# Exploring a nanobody's interface with ribosomal protein bL17

The target is large ribosomal subunit protein bL17 from Caldicellulosiruptor saccharolyticus.

Target sequence: MNKLRKLKRDTDHRQALMRNLATSLFKHGRIMTTEAKAKDLRRVAEKLITIAKKGDLASYRRVLGYLYEEDVAYDLFQKIAPRYQGRNGGYTRIIKVGPRKGDGAMMVYIELV

Starting nanobody, numbered sequentially along its chain: QLQLQESGPGLVKPSETLSLTCTVSGGSVSSRYSFWGWIRQPPGKGLEWIGDILVGLRPDYNPSLENRVTISVDTSKNQFSLKLSSVTAADTAVYYCARANPRSPSDVESYVRGQGTLVTVSS

The predicted pose of the binder on its target:
Amino acid sequence: MNKLRKLKRDTDHRQALMRNLATSLFKHGRIMTTEAKAKDLRRVAEKLITIAKKGDLASYRRVLGYLYEEDVAYDLFQKIAPRYQGRNGGYTRIIKVGPRKGDGAMMVYIELV
Amino acid sequence: QLQLQESGPGLVKPSETLSLTCTVSGGSVSSRYSFWGWIRQPPGKGLEWIGDILVGLRPDYNPSLENRVTISVDTSKNQFSLKLSSVTAADTAVYYCARANPRSPSDVESYVRGQGTLVTVSS
């Protein structure tokens, strides 16, 4: 396998991770993950909230194409995004927990404000 | 099983508003997961997507029609409707209501359609 194929496959896996984490964040309101993943997730989640605030079907289709669960996409549009209509950004917070056993990765909560 | 029935006038005068209703049976127009749509087929031409609606959200309209089209839902009657204003002869077509494809809105061939109703725009 050459470097080009490996880089494309690694990018696809990273995008799938972000889709899973975003789906879980909106489903549960709060998740625990590494600090590095939480920072990447914050950008994705806040973009999805911004899209959902538009409240139209075209925006819903964009979000539905990204999130894995349809009821989570619906709840993002009907329950979550309306909380933020008077606000531009700052929809999530990251709370440090501590290093994980084994590899010492900094673990955090990321949650909807 | 899901059934879709179009109803409304078959003849509309130019400059007036075309108004159609779709009655849904065997399913609920209020479903959070079902997109409801309108498609038309002008004589001798292919299918043209008009727009879709999901209950609780603003509709998505074909940009070429968006300033003339309104799609709405009446949950109490399990119906959704189409209004197309300022019609001309170019709006003569067979109109279908449909359950839309949530993943591929432009793929009108994949829609589950009613039997269709001809609307003629003529003096």

All structures and binding effects here are computed, not measured.

## CDR2 and the surface around target Arg61

The first mutant combines Pro59Ile and Asp60Phe. Binder Pro59 only grazes target Leu57, while binder Asp60 rests against target Leu57 and Ala58 and forms a salt bridge with Arg61. Predicted affinity declines from that of the starting nanobody, which remains the working design. The mutant cannot be placed reliably on the target, so its contacts are unknown, but losing the charge that pairs with Arg61 is a plausible cost.

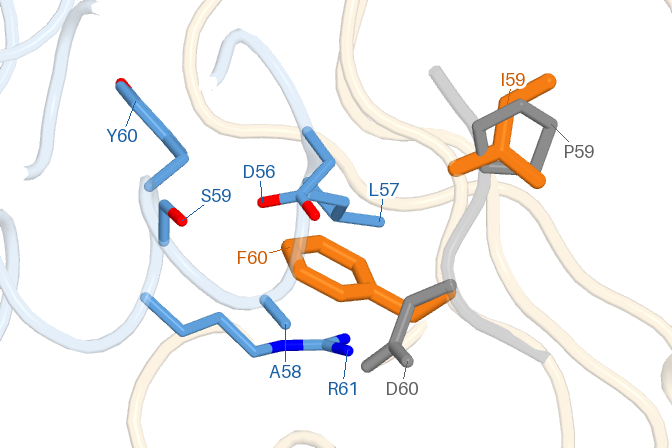
Asp60Phe and Pro59Ile are laid onto the earlier pose beside target Asp56 through Arg61, with old side chains gray, new ones orange and target residues blue. Dashes in these pictures mark polar contacts in a single prediction; the text counts only contacts that most of the models share.

Next come Asp52Trp in CDR2 and Pro105Tyr in CDR3. Both old residues touch target Arg61, and Asp52 forms a salt bridge with it. Computed affinity increases greatly, and this mutant becomes the working design. Tyr105 lies against Arg61, while Trp52 merely brushes target Leu57. Elsewhere, binder Arg32 gains a salt bridge and Tyr33 a hydrogen bond to target Asp71, and the backbone of binder Val55 bonds to target Tyr74. The larger side chains may settle the nanobody into a better position, though neither swap can be credited alone.

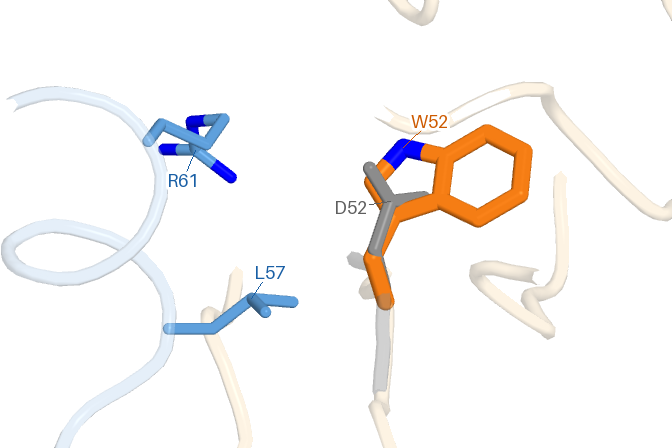
Asp52Trp is shown with target Leu57 and Arg61.

Arg58Lys alters a CDR2 residue that touches target Asp56 and hydrogen-bonds to the backbone of target Lys54, Gly55 and Leu57. The predicted outcome for binding is essentially no change, and the working design keeps Arg58. Lysine preserves these bonds and also leans on Gly55. The bonds to Gly55 and Leu57 run from backbone to backbone, which probably helps a similarly long, positive side chain substitute.

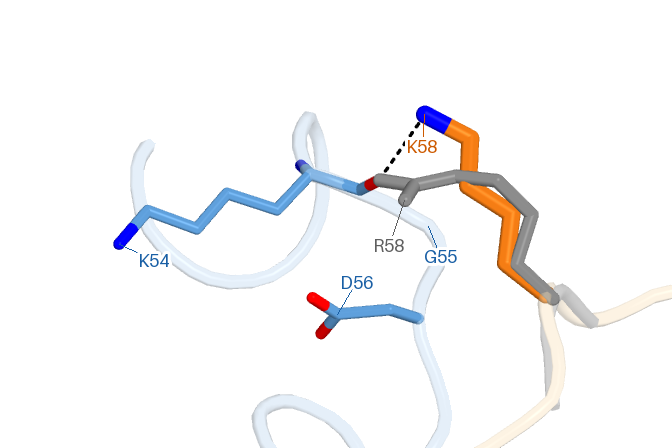
Arg58Lys is shown with target Lys54, Gly55 and Asp56.

## The loops facing target Tyr60 and Tyr74

Arg32Gly in CDR1 comes with Leu57Ile in CDR2. Binder Arg32 forms salt bridges with target Asp71 and Asp75 and lies against Tyr74; binder Leu57 nestles among target Leu57, Tyr60 and Phe77. The pair is predicted to bind more loosely than the working design and is dropped. Ile57 keeps those neighbors and adds target Asp56, and the Gly32 backbone bonds to target Tyr60. However, the salt bridges vanish, as does binder Tyr33's hydrogen bond to Asp71, so poorer pairing with the acidic patch is a likely cause.

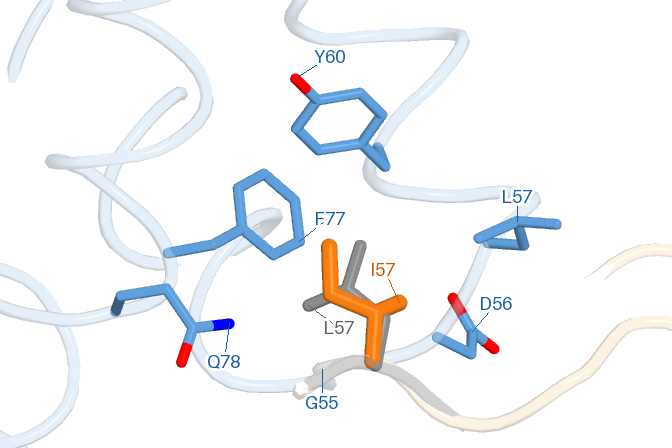
Binder Leu57Ile is shown among target residues including Asp56, Leu57, Tyr60 and Phe77.

Trp52Tyr and Leu54Val both lie in CDR2, where Trp52 skims target Leu57 and Leu54 contacts target Leu57, Tyr60 and Tyr74. Modelled affinity declines, so the working design stands. Tyr52 reaches target Leu57 and Arg61, and some contacts appear elsewhere, but Val54 falls short of Tyr74. Binder Arg32 also loses target Asp75, and binder Tyr33 loses Asp71. Together, the smaller side chains may shift CDR1 away from its partners.

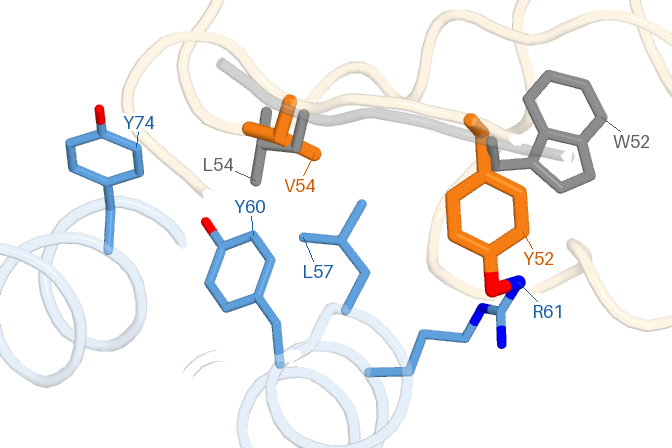
Leu54Val and Trp52Tyr are shown with target Leu57, Tyr60, Arg61 and Tyr74.

Ala100Gly changes a CDR3 residue with no consistent target contact. Predicted affinity decreases relative to the working design, and alanine stays. Glycine makes no steady contact either, yet binder Phe35 loses target Tyr60 and Arg61, while binder Trp52 settles against target Leu57 and binder Pro102 against Tyr60. Alanine may support the loop's shape in a way that the more flexible glycine cannot.

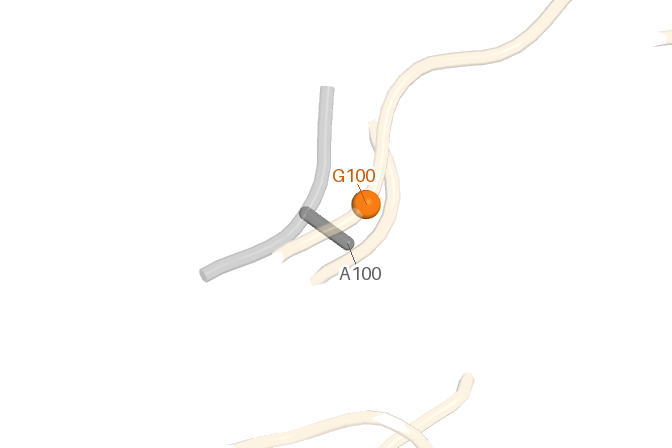
Ala100Gly is shown with no target residue near enough to draw.

The next mutant pairs Arg32Trp with Arg58Asn. Arg32 engages target Asp71, Asp75 and Tyr74, and Arg58 follows the target backbone from Lys54 to Leu57. The computed outcome is a loss of affinity, and neither swap is kept. Trp32 touches Tyr74 and bonds through its backbone to target Tyr60, but cannot form salt bridges. Asn58 loses the backbone bond to target Leu57, and binder Leu54 parts from target Leu57 and Tyr74. These losses probably outweigh the contacts gained elsewhere.

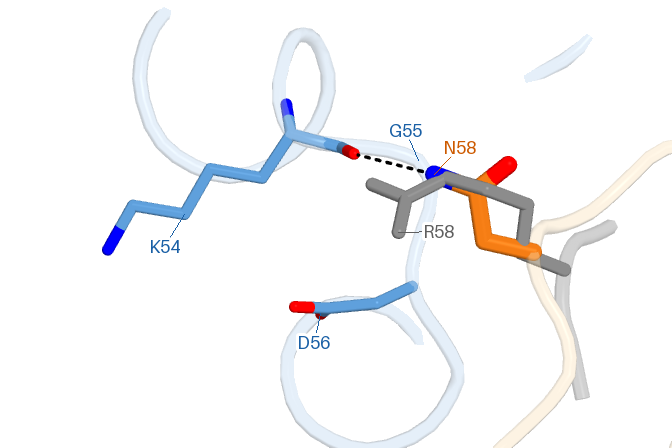
Arg58Asn is shown with target Lys54, Gly55 and Asp56.

Arg32Tyr and Trp52Pro replace the arginine that bridges target Asp71 and Asp75 and the tryptophan at the edge of target Leu57. This mutant is expected to bind far more loosely than the working design and is set aside. No trustworthy pose emerges, so contacts cannot explain the result. On chemical grounds, tyrosine lacks the positive charge, and proline could distort the backbone leading into CDR2.

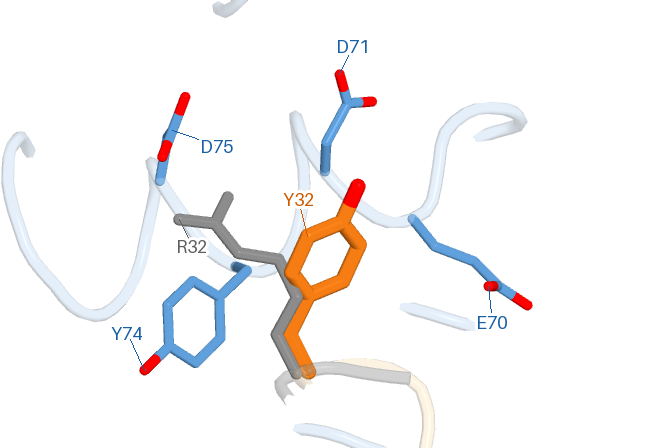
Arg32Tyr is shown with target Glu70, Asp71, Tyr74 and Asp75.

Trp52Tyr now joins Arg58Lys, changing the light contact with target Leu57 and the residue alongside target Lys54 to Asp56. Predicted affinity declines steeply, and the working design is unchanged. Tyr52 still grazes Leu57 and Lys58 keeps its hydrogen bonds, so the contacts offer no explanation. Since Arg58Lys alone is neutral, suspicion falls on Trp52Tyr or on the combination.

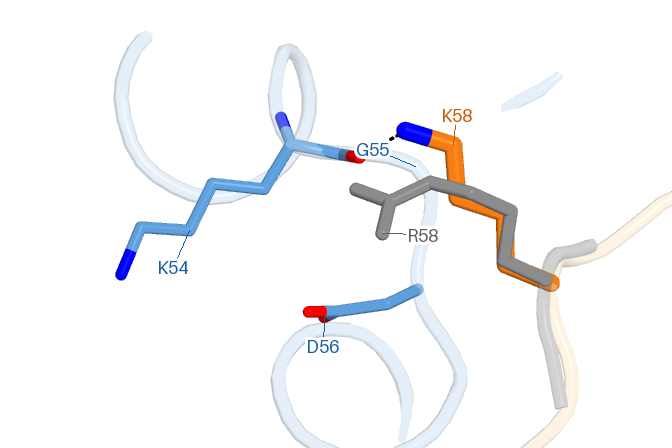
The Arg58Lys swap of this pair is shown with target Lys54, Gly55 and Asp56.

## CDR1 and CDR3, from target Leu57 to Asp75

Phe35Met changes a CDR1 residue that sits against target Leu57, Tyr60 and Arg61. Computed affinity increases greatly, and Met35 joins Trp52 and Tyr105 in the working design. Methionine keeps Leu57 and Arg61 but gives up Tyr60, so added contacts do not explain the gain. Its flexible, unbranched chain may fit this surface better than a rigid ring.

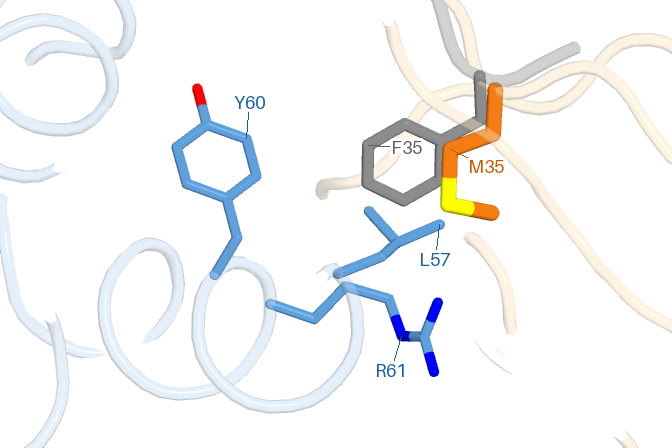
Phe35Met is shown with target Leu57, Tyr60 and Arg61.

Arg32Ser is a lone swap at the residue that meets target Asp71, Asp75 and Tyr74. The predicted outcome is weaker engagement, so Arg32 stays. Serine still touches Tyr74, but the salt bridges disappear and binder Tyr33 no longer rests against Asp71. This suggests that arginine's reach and charge matter, in line with the mutants carrying glycine, tryptophan or tyrosine here.

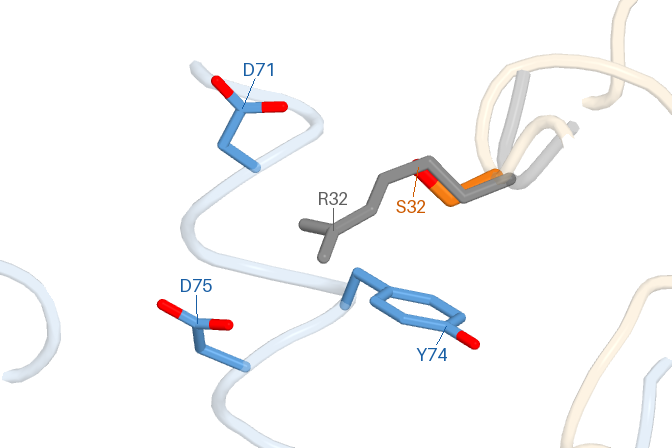
Arg32Ser is shown with target Asp71, Tyr74 and Asp75.

Met35Ile comes with Arg58Lys. Met35 contacts target Leu57 and Arg61, while Arg58 bonds to the target backbone around Gly55. The pair is modelled as looser than the working design and is not kept. Lys58 preserves those bonds, but Ile35 reaches only Leu57, and binder Pro102 loses target Leu64. Given the earlier tolerance of Lys58, isoleucine is the likelier cause.

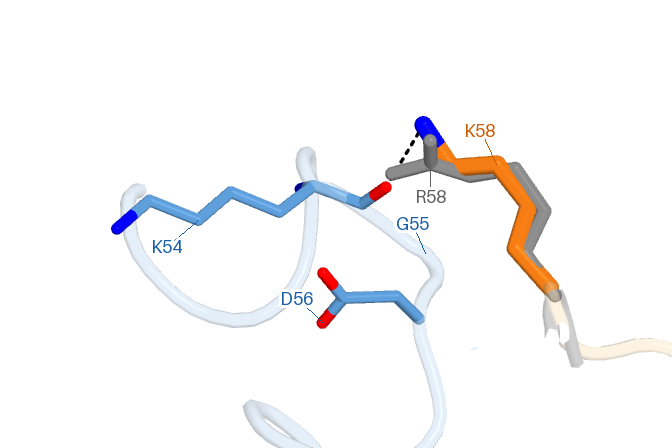
Arg58Lys is shown beside target Lys54, Gly55 and Asp56.

In CDR3, Pro102Thr and Pro102's neighbor swap Tyr105Ile replace residues that touch target Leu64 and Arg61, respectively. Predicted affinity declines, and both swaps are dropped. Thr102 trades Leu64 for a hydrogen bond to target Glu70, and Ile105 still meets Arg61. However, binder Met35 loses Arg61, and binder Arg103 loses its bond to the backbone of target Tyr68. Removing both a rigid proline and a broad ring may reshape the loop.

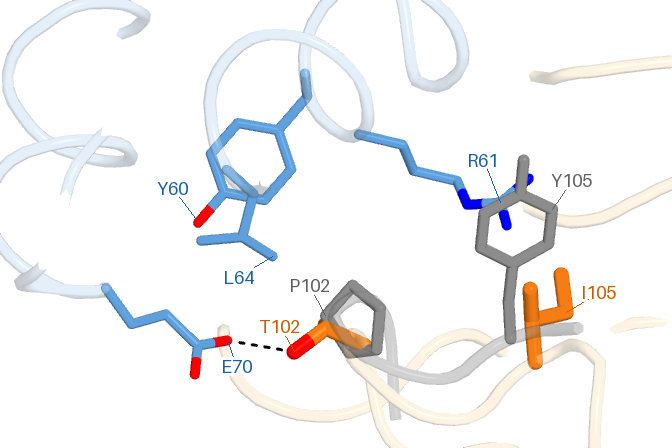
Pro102Thr and Tyr105Ile are shown with target Tyr60, Arg61, Leu64 and Glu70.

Met35Ile now appears alone, at the residue spanning target Leu57 and Arg61. Computed affinity decreases relative to the working design, which keeps Met35. Again Ile35 misses Arg61 and binder Pro102 loses target Leu64, so this swap suffices for those losses. With phenylalanine and isoleucine both trailing methionine, the site seems to need reach and flexibility as well as hydrophobicity.

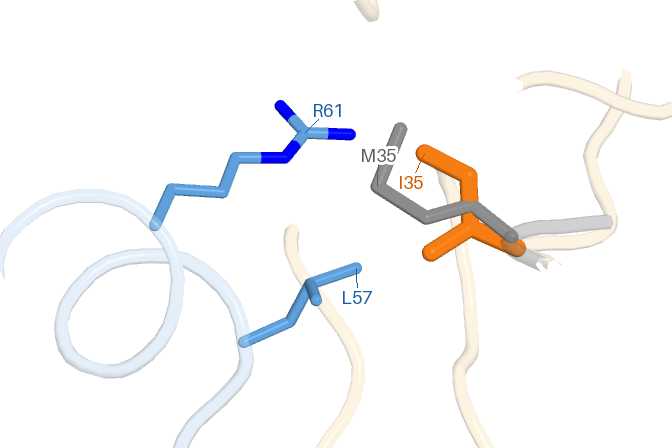
Met35Ile is shown with target Leu57 and Arg61.

## The charged target residues Glu70, Asp71 and Arg61

Tyr33Lys is paired with Pro102Leu. In CDR1, Tyr33 lies across target Glu70 and Asp71 and hydrogen-bonds to the latter; Pro102 touches target Leu64. The mutant is predicted to be far looser than the working design and is discarded. Lys33 forms a salt bridge with Glu70 but leaves Asp71, and Leu102 contacts target Tyr60 and Leu64. Meanwhile, binder Met35 loses target Arg61, and binder Arg103 loses its bonds to the backbone of target Leu67 and Tyr68. A displaced CDR3 may cost more than the new charge pair returns.

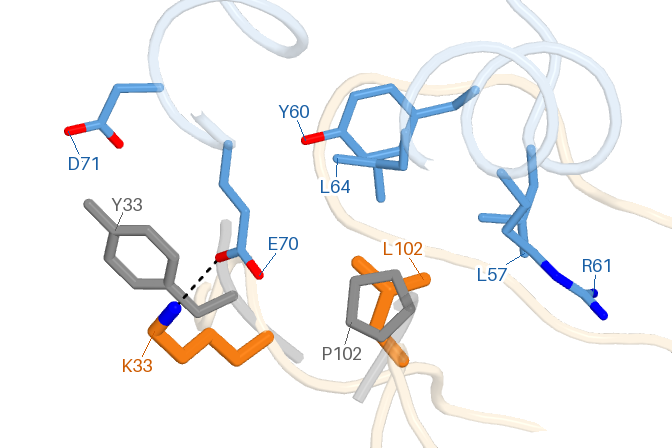
Pro102Leu and Tyr33Lys are shown with target residues including Tyr60, Leu64, Glu70 and Asp71.

Tyr33Arg and Asp60Asn alter the ring over target Glu70 and Asp71 and the aspartate beside target Leu57, Ala58 and Arg61. Modelled affinity declines, leaving the working design as it is. Arg33 forms salt bridges with both acids, but neutral Asn60 retains only Leu57. The lost bridge to Arg61, the lost ring or both may be responsible.

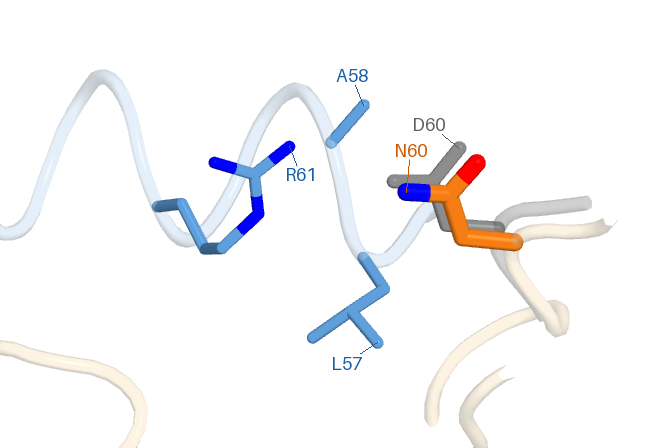
Asp60Asn is shown with target Leu57, Ala58 and Arg61.

Ile53Gly in CDR2 accompanies Tyr105Phe. Ile53 has only a glancing contact with target Leu57, and Tyr105 lies against target Arg61. Predicted affinity roughly matches that of the working design, which is retained. Gly53 and Phe105 keep those contacts, although binder Arg103 loses its salt bridge with target Glu70. Unless the swaps offset each other, the hydroxyl of Tyr105 appears dispensable.

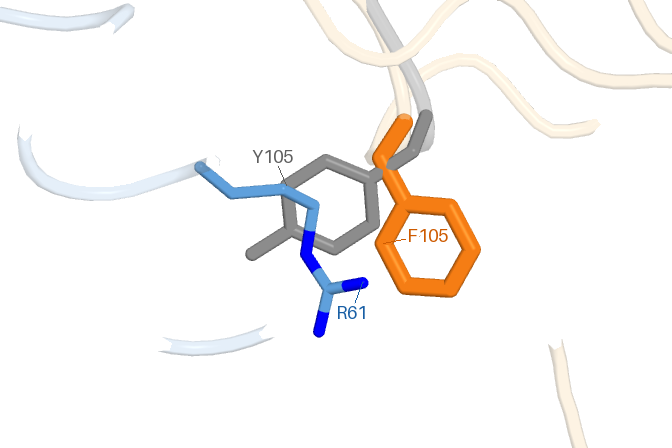
Tyr105Phe is shown with target Arg61.

Tyr33Trp replaces the residue that covers target Glu70 and Asp71 and hydrogen-bonds to Asp71. The predicted outcome is a loss of affinity, so Tyr33 stays. Tryptophan touches both acids but lacks the hydrogen bond. Binder Arg32 also loses its bridge to Asp71, although binder Arg58 gains one to target Asp56. Tyrosine's size and hydroxyl probably let it share Asp71 with Arg32.

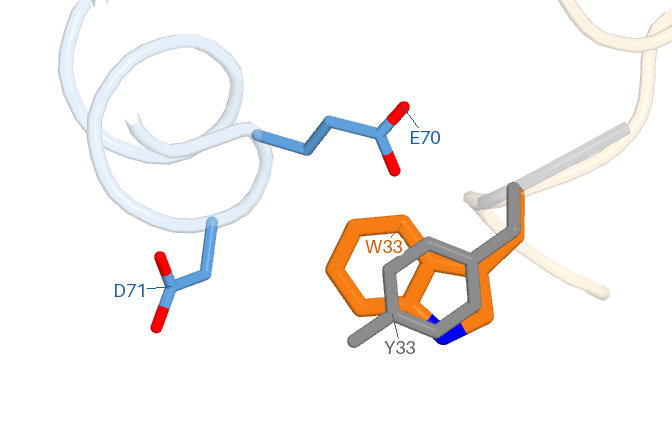
Tyr33Trp is shown with target Glu70 and Asp71.

## The whole interface

The best design carries Phe35Met, Asp52Trp and Pro105Tyr. Its interface is modelled with confidence, and its predicted binding is far better than that of the starting nanobody.

Final sequence: QLQLQESGPGLVKPSETLSLTCTVSGGSVSSRYSMWGWIRQPPGKGLEWIGWILVGLRPDYNPSLENRVTISVDTSKNQFSLKLSSVTAADTAVYYCARANPRSYSDVESYVRGQGTLVTVSS

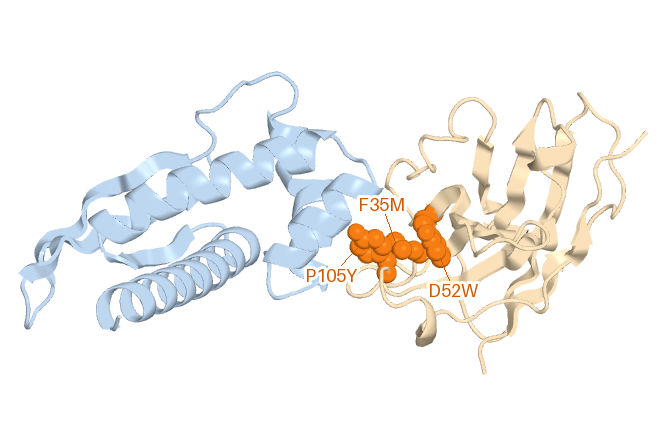
The final complex shows the target in pale blue and the binder in pale orange, with side chains that differ from the start as orange spheres.

The predictions favor a binder that covers the target's hydrophobic surface and pairs with the charges around it. Binder Leu54 and Leu57 supply nonpolar side chains for target Leu57, Tyr60, Tyr74 and Phe77, while flexible Met35 spans target Leu57 and Arg61. The target's acidic patch suits a long, positive Arg32 beside a hydrogen-bonding Tyr33. Target Arg61 is met by acidic Asp60 and an aromatic ring at binder position 105, favored together with tryptophan at 52. Binder position 58 holds the target backbone with arginine or, as a lone swap, lysine, while Pro102 and Arg103 seat CDR3 near target Leu64.

The predictions argue against removing the charge at binder position 32, putting isoleucine or phenylalanine at 35, enlarging Tyr33 or placing glycine at 100. Mutants that replace Trp52, Leu54, Asp60 or Pro102 also fare worse, though that evidence comes only from paired swaps. A new salt bridge does not ensure better predicted binding when established contacts are lost along with it.